# Single and paired changes to a nanobody against an Rrf2 family regulator

The target was an Rrf2 family transcriptional regulator from the Terrabacteria group, possibly one domain of the full protein. Its site combined helices near the N-terminus with the last helix and the tail beyond it.

Target sequence: MQYSIGVEYALHCLVYLIDIPPDAAIGIKELSTFQGISETYLSKVFGKLTKAGIVSSVPGVKGGYKLAKPPADISFWDVVEAVEGVAPIFQCKNIKNNSCLCQDEQFAATTRATPCVINLAMLEAEESMRNTLRSKSLNWLNEELNRVLPPKARQETREFFAGGN

Starting nanobody (VHH): QVQLVESGGGLVQAGGSLRLSCGASGTTSIALLMGWYRQASGKQRELVASIRLSGSTKYADSVKGRFTISRDNAKNTVYLQMNSLKPEDTAVYYCKAFFKEDYYFTAYWGQGTQVTVSS

Predicted starting complex, target first:
Amino acid sequence: MQYSIGVEYALHCLVYLIDIPPDAAIGIKELSTFQGISETYLSKVFGKLTKAGIVSSVPGVKGGYKLAKPPADISFWDVVEAVEGVAPIFQCKNIKNNSCLCQDEQFAATTRATPCVINLAMLEAEESMRNTLRSKSLNWLNEELNRVLPPKARQETREFFAGGN
Amino acid sequence: QVQLVESGGGLVQAGGSLRLSCGASGTTSIALLMGWYRQASGKQRELVASIRLSGSTKYADSVKGRFTISRDNAKNTVYLQMNSLKPEDTAVYYCKAFFKEDYYFTAYWGQGTQVTVSS
């Protein structure tokens, strides 16, 4: 399993969208400048977030992006799914059906009809990991940042994006 | 450490003009947002005008058309041209500059400069 830089950029940028006023939006140019990444790459990431309904675009000169739904309704898994897609980590090959150890026809039929115990264990582990990410919302992240950052950091960041207000 | 130094305040008659300036020193970083705030006696500090590194500006309604904010990025300096001054503009004017940290922004204030507009 490979950590995606696109997921990291998405989550960091979504933090800024939590901080802006409801009637404001942040442009890709500003976000790309603050993150130090290419505008083209970040536009692609935000295109995926838009397609997934995580952000919405605001047209015009003062345009940009804002959250499309409340932070509590956006999980870390929603962001991973939007950016990376839904590819399973474990792809079962159903190796037990290829076993030459099945000499009894009754045992072989039972083995083929019964789900592979190894596959079930691996799918359970994968779902547990996904559920951990589902349990982390942008609202949870907002509350964690309020707790771990310097007392004025969130306020000054909000003021920055609001143009000093 | 970052230091903001304001200059250009003073006493002026109503209808007159002043030009404030504020330079940031003690850093090699450029301020991503610079602004002017004012605080009249007994009132809360309010944003007067701000300007982003990109040149994008924001003004309080009470000063639109009379005040112009600008910046010199090479000098890390912000200016406020104050025209058609009114007694209501009397306040201490503060410079504020925002710098990017790794995951957040940090703001610094100047010491303030008095602007007094007599009737």

All structures and effects on binding described here were computed, not measured. Numbering runs sequentially along each chain and follows no antibody scheme.

In the starting model, the binder's CDR1 lay against target Phe34 and Phe160. CDR2 reached target Glu30 and the backbone from Phe160 to Gly163, while CDR3 ran along the last helix and extended to target His12 and Tyr16. Each step was compared with the reference, meaning the best design up to that point.

## Step 1: Ser50 to Gly and Lys100 to Glu

Ser50 in CDR2 hydrogen-bonded to the backbone of target Gly163, and Lys100 in CDR3 rested against target Phe34. For the Gly50 and Glu100 variant, the predicted affinity declined.

Glu100 kept the Phe34 contact and bonded to target Tyr16, but Gly50 made no lasting contact, and binder Leu47 left target Gly164. A looser hold on the tail may have outweighed the new bond, though the changes were not separated. Neither was kept.

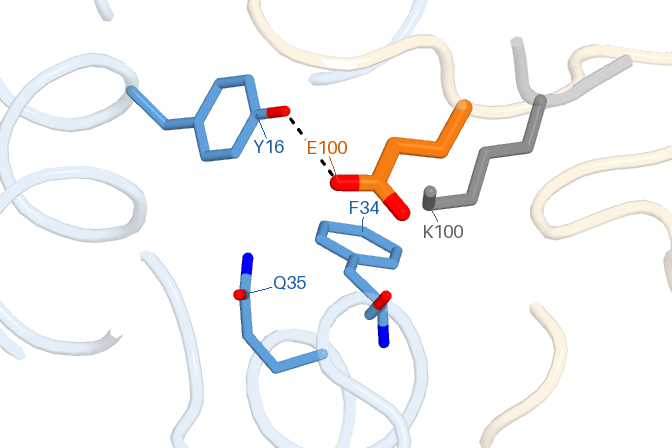
Lys100 to Glu near target Tyr16, Phe34 and Gln35, with the old side chain gray, the new one orange and target residues blue. Throughout, dashed lines are the polar contacts of just the one model drawn; only those that persist from model to model count as bonds in the text.

## Step 2: Phe98 to Asn and Tyr103 to Phe

In CDR3, Phe98 lay across target Glu156, Glu159 and Phe160, and Tyr103 touched target His12. The computed verdict on the pair was a large impairment.

The variant could not be placed reliably on the target and was dropped. Replacing a broad ring with a small polar amide at position 98 plausibly removed important packing, but this step alone could not assign the loss.

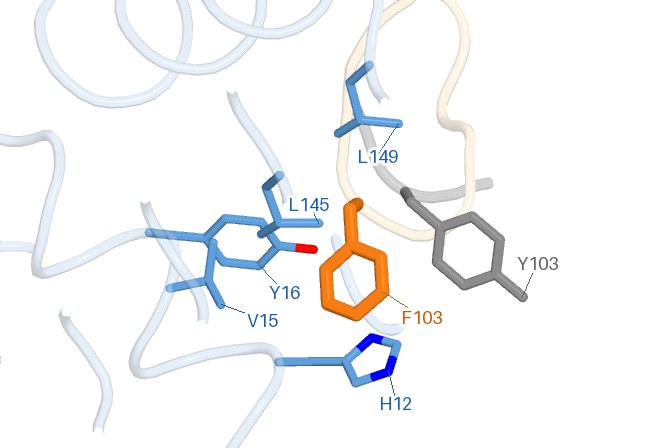
Tyr103 to Phe, with target His12, Val15, Tyr16, Leu145 and Leu149.

## Step 3: Arg52 to Leu and Ala107 to Arg

Arg52 in CDR2 formed a salt bridge with target Glu30 and bonded to the backbone of Phe160 and Phe161. Ala107 in CDR3 sat against target Glu156 and bonded to it through its own backbone. In the prediction, these changes seemed to hurt binding badly.

No trustworthy binding geometry emerged, and the starting design remained the reference. Leucine cannot supply arginine's polar bonds, and a long side chain at 107 may have crowded the helix; either could have contributed.

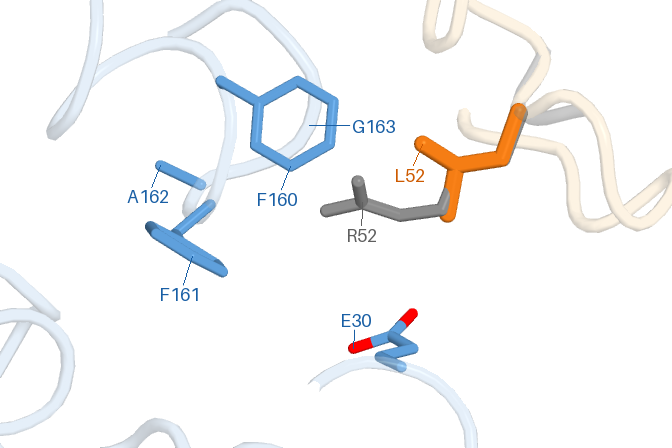
Arg52 to Leu, laid onto the earlier design's pose, with target Glu30 and Phe160 through Gly163.

## Step 4: Arg52 to Tyr and Ser54 to Thr

Arg52 linked target Glu30 to the backbone near the tail, while its CDR2 neighbour Ser54 had no consistent partner. For the Tyr52 and Thr54 variant, the modelled strength of binding grew.

Tyr52 gave up the salt bridge but packed against target Phe34, Phe160 and Gly163, bonding to the backbone of the latter two. Thr54 met target Glu30 and Thr33. Elsewhere, binder Leu47 lost target Gly164, and binder Phe105 lost target Phe34. Added packing with continued backbone bonding probably explained the gain, which belonged to the pair. Both changes entered the reference.

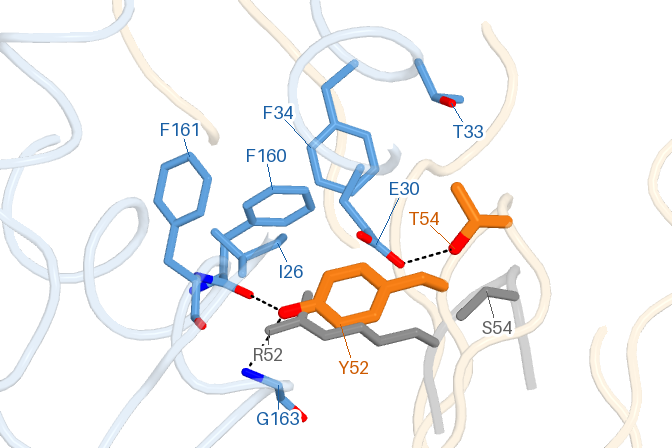
Arg52 to Tyr and Ser54 to Thr, among target residues including Glu30, Thr33, Phe34, Phe160 and Gly163.

## Step 5: Leu33 to Phe

Leu33 in CDR1 nestled against target Phe160 and Gly163. In silico, phenylalanine here was expected to lower affinity sharply.

The binder adopted a different pose, with Phe33 against target Pro115, outside the original site. This suggested that the larger, rigid ring did not fit the space leucine had filled. Leu33 stayed.

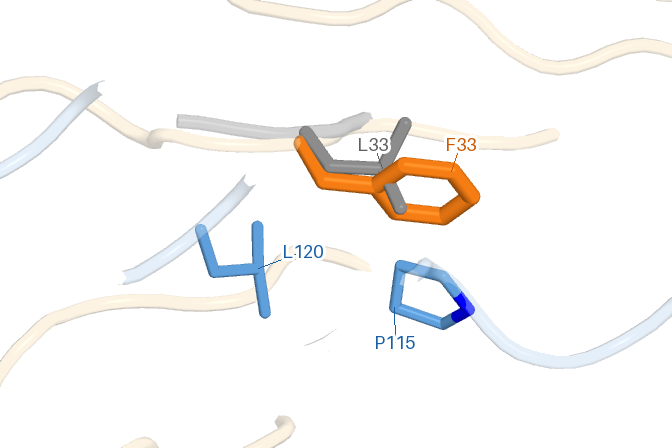
Leu33 to Phe, with the old binder laid onto the new pose near target Pro115 and Leu120.

## Step 6: Tyr52 to Trp

Tyr52 touched target Phe34 and bonded to the backbone of both Phe160 and Gly163. The Trp52 form was predicted to grip the target less tightly.

Tryptophan lay against target Phe160, Phe161 and Gly163 and kept the bond to Phe160, but lost the Gly163 bond and the Phe34 contact. A larger ring apparently could not make up for tyrosine's bonding geometry, and Tyr52 was retained.

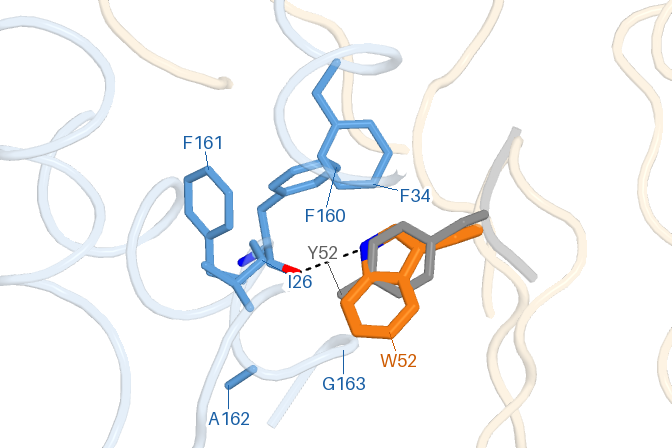
Tyr52 to Trp, with target Ile26, Phe34 and Phe160 through Gly163.

## Step 7: Phe105 to Ala

Phe105 in CDR3 contacted target Tyr16, Thr157, Phe160 and Phe161, and its backbone bonded to Thr157. For the Ala105 variant, the computed affinity improved.

Alanine kept that bond and touched target Phe34, Thr157 and Phe160. Binder Lys100 gained a hydrogen bond to the backbone of target Phe34, and the backbone of binder Tyr103 gained one to target Tyr16. Binder Tyr52 exchanged its Phe34 contact for target Glu30. Despite its many contacts, the bulky ring may have kept CDR3 from settling into place. Ala105 joined Tyr52 and Thr54 in the reference.

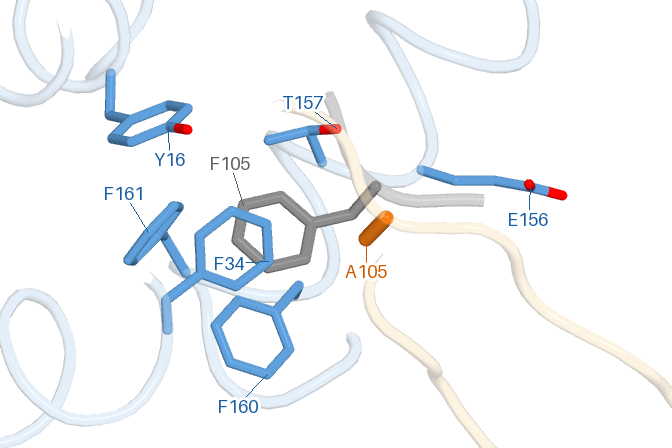
Phe105 to Ala, with target Tyr16, Phe34, Glu156, Thr157, Phe160 and Phe161.

## Step 8: Tyr52 to Phe and Ala107 to Gly

Tyr52 bonded to the target backbone at Phe160 and Gly163, and Ala107 leaned on target Glu156. Modelling marked the two changes as a probable impairment.

Phe52 preserved the ring's packing but, lacking the hydroxyl, made neither bond. Gly107 kept its backbone bond to Glu156 without the packing, and binder Thr54 lost target Thr33. Both the missing hydroxyl and the missing methyl could have mattered. The pair was discarded.

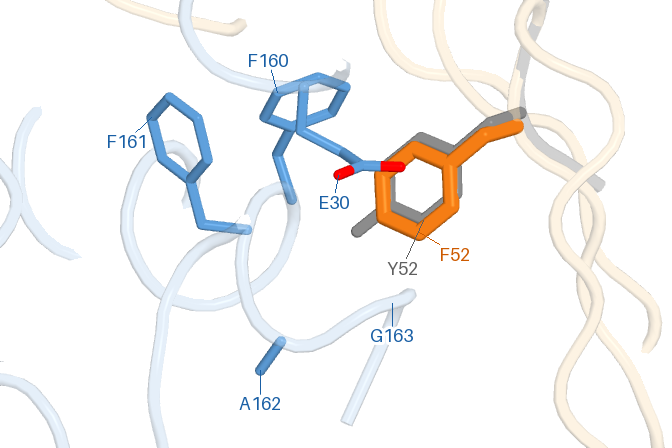
Tyr52 to Phe, with target Glu30 and Phe160 through Gly163.

## Step 9: Tyr52 to Asp

Besides its backbone bonds, Tyr52 provided packing against target Glu30, Phe160 and Gly163. In the model, aspartate seemed to hurt binding.

Asp52 only grazed target Lys29. Binder Ser50 and Lys58 lost their bonds to the tail, and Thr54 left target Thr33. A new bond from Thr54 to Lys29 and a contact between binder Tyr104 and target Pro150 did not compensate. The short acid probably could not reach the tail and may have been repelled by Glu30. The reference stood.

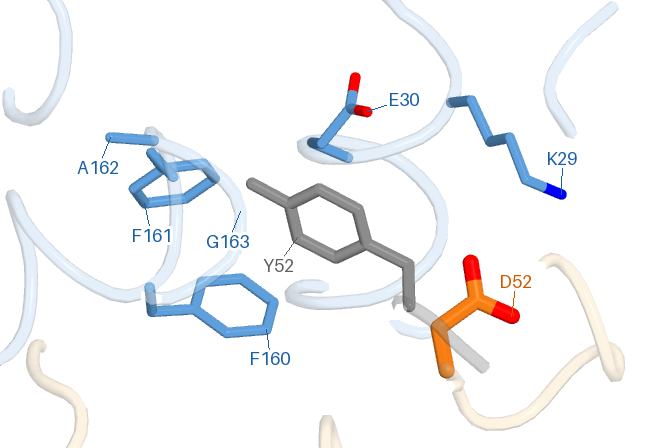
Tyr52 to Asp, with target Lys29, Glu30 and Phe160 through Gly163.

## Step 10: Tyr103 to Trp

Tyr103 rested on target His12, and its backbone bonded to target Tyr16. For the Trp103 variant, the predicted strength of binding persisted.

Tryptophan reproduced both interactions, so its extra surface appeared to add little. The change was not carried forward.

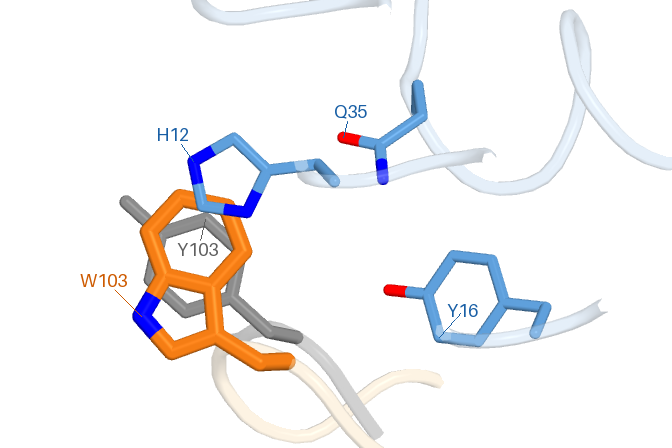
Tyr103 to Trp, with target His12, Tyr16 and Gln35.

## Step 11: Leu32 to Gly

Leu32 in CDR1 lay against target Phe34 and Phe160. In silico, removing its side chain was expected to leave affinity about the same.

Gly32 merely brushed Phe160, and binder Ala105 lost its packing with target Thr157, while binder Thr54 and Ser56 gained hydrogen bonds to target Glu30. These may have offset the losses, or the leucine may have contributed little. The reference kept Leu32.

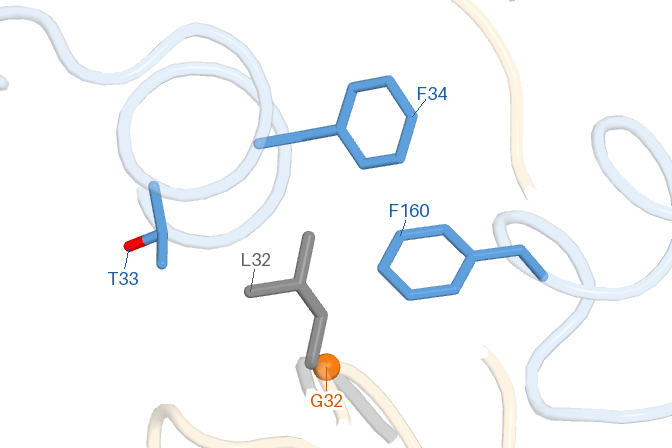
Leu32 to Gly, with target Thr33, Phe34 and Phe160.

## Step 12: Ser56 to Thr

Ser56 in CDR2 made only glancing contact with target Glu30. The Thr56 form was modelled to grip the target about as tightly.

Threonine formed a hydrogen bond to Glu30, which perhaps did little more than replace a bond to water. It was not adopted.

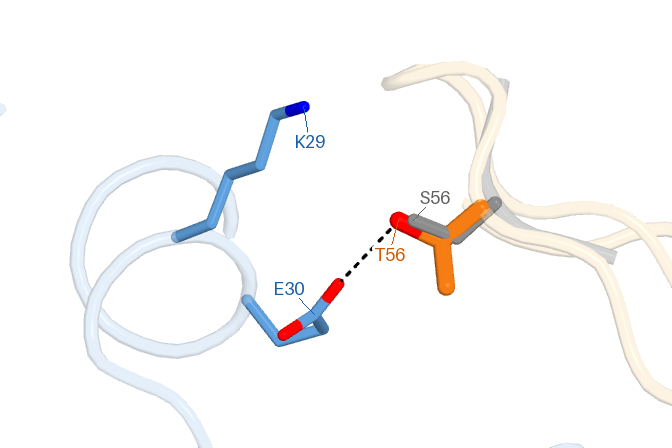
Ser56 to Thr, with target Lys29 and Glu30.

## Step 13: Lys58 to Asn

Lys58 in CDR2 bonded to the backbone of target Ala162. For the Asn58 variant, the predicted affinity held steady.

The shorter side chain lost that bond and just skimmed target Lys62 and Gly163, while binder Thr54 gained a bond to target Glu30. The lysine's bond therefore seemed dispensable or easily offset. The reference was unchanged.

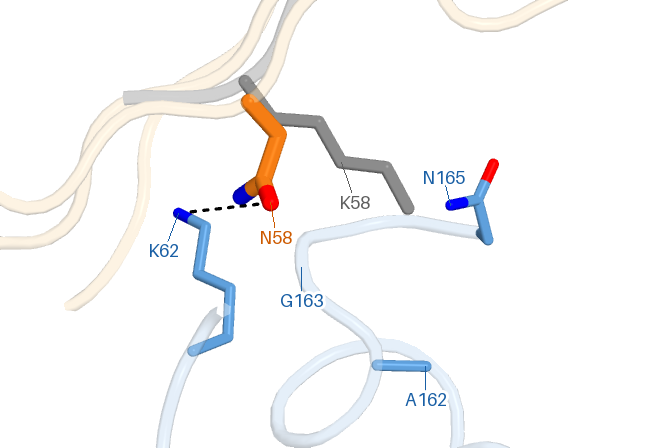
Lys58 to Asn, with target Lys62, Ala162, Gly163 and Asn165.

## Step 14: Thr57 to Ile

Thr57 in CDR2 had no stable contact with the target. The computed call on isoleucine was a probable wash.

Ile57 likewise found no partner, which likely explained the result. Binder Thr54 and Ser56 gained bonds to target Glu30 without evident benefit, and Thr57 stayed.

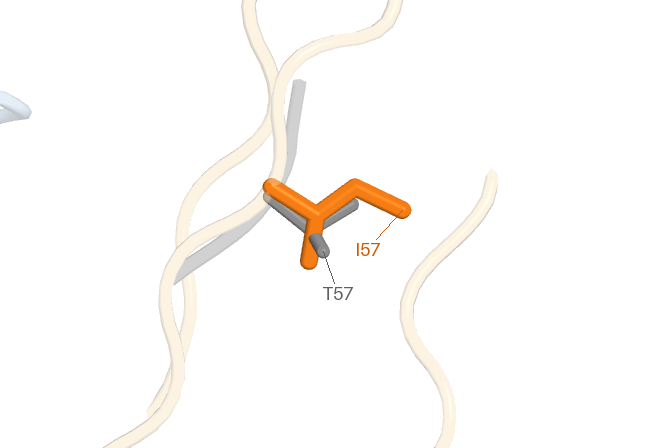
Thr57 to Ile, with no target residue close enough to draw.

## Step 15: Ser56 to Thr and Tyr103 to Phe

Ser56 lay just within reach of target Glu30, and Tyr103 engaged target His12 and Tyr16. Together, the changes seemed binding-neutral in the prediction.

This time Thr56 only brushed target Lys29 and Glu30. Phe103 kept the His12 packing and the backbone bond to Tyr16, suggesting that the hydroxyl was unnecessary. That pointed to Phe98 to Asn as the likelier cause of the loss in step 2, although the background differed. Neither change was kept.

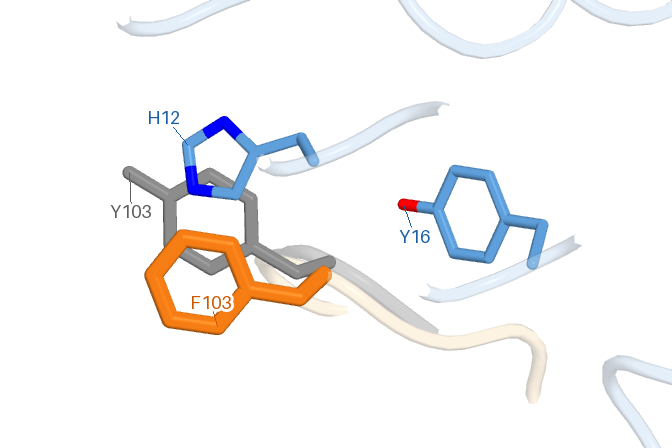
Tyr103 to Phe, with target His12 and Tyr16.

## Step 16: Ser50 to His

Ser50 hydrogen-bonded to the backbone of target Gly163. For the His50 variant, the modelled strength of binding shrank.

Histidine kept the bond and added packing on Gly163, but its neighbours let go of the tail. Binder Leu33 lost Gly163, and binder Tyr37 and Lys58 lost their bonds to target Gly164 and Ala162, respectively. The ring probably displaced the tail, and serine was retained.

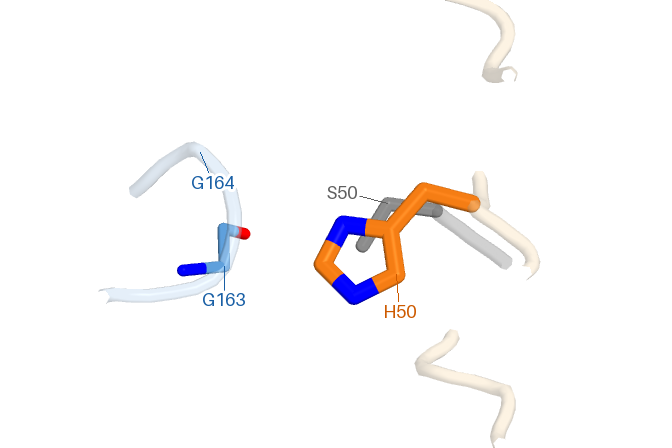
Ser50 to His, with target Gly163 and Gly164.

## The resulting design

The best design carried Arg52 to Tyr, Ser54 to Thr and Phe105 to Ala. It was predicted to bind far better than the starting nanobody, and its interface was modelled with confidence.

Final sequence: QVQLVESGGGLVQAGGSLRLSCGASGTTSIALLMGWYRQASGKQRELVASIYLTGSTKYADSVKGRFTISRDNAKNTVYLQMNSLKPEDTAVYYCKAFFKEDYYATAYWGQGTQVTVSS

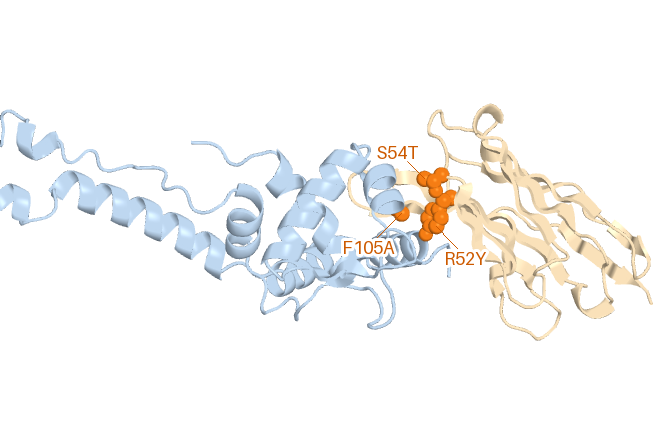
The whole final complex, with the target pale blue, the binder pale orange and the side chains that differ from the start as orange spheres.

## What this target wants from a binder

The predictions favored a binder that packed around target Phe34 and Phe160 while hydrogen-bonding to the backbone of the tail. Tyrosine at binder position 52 supplied both packing and bonds, with Thr54 beside it against the helix bearing target Thr33. A small polar Ser50 and a moderately sized Leu33 appeared to leave room for the tail to reach framework Tyr37.

In CDR3, the models favored a small alanine at 105 and probably an aromatic ring at 98. Ala107 sat against target Glu156, and Lys96, which was never varied, paired with target Glu159. Position 103 accepted each aromatic tried, and the changes at 32, 56, 57 and 58 made little difference, even when they added bonds to target Glu30.

The predictions argued against rings at 33 and 50, a return to phenylalanine at 105, and tryptophan or aspartate at 52. Gly50, Leu52, Phe52, Asn98, Glu100, Arg107 and Gly107 also warranted caution, though each was seen only as half of an unfavorable pair.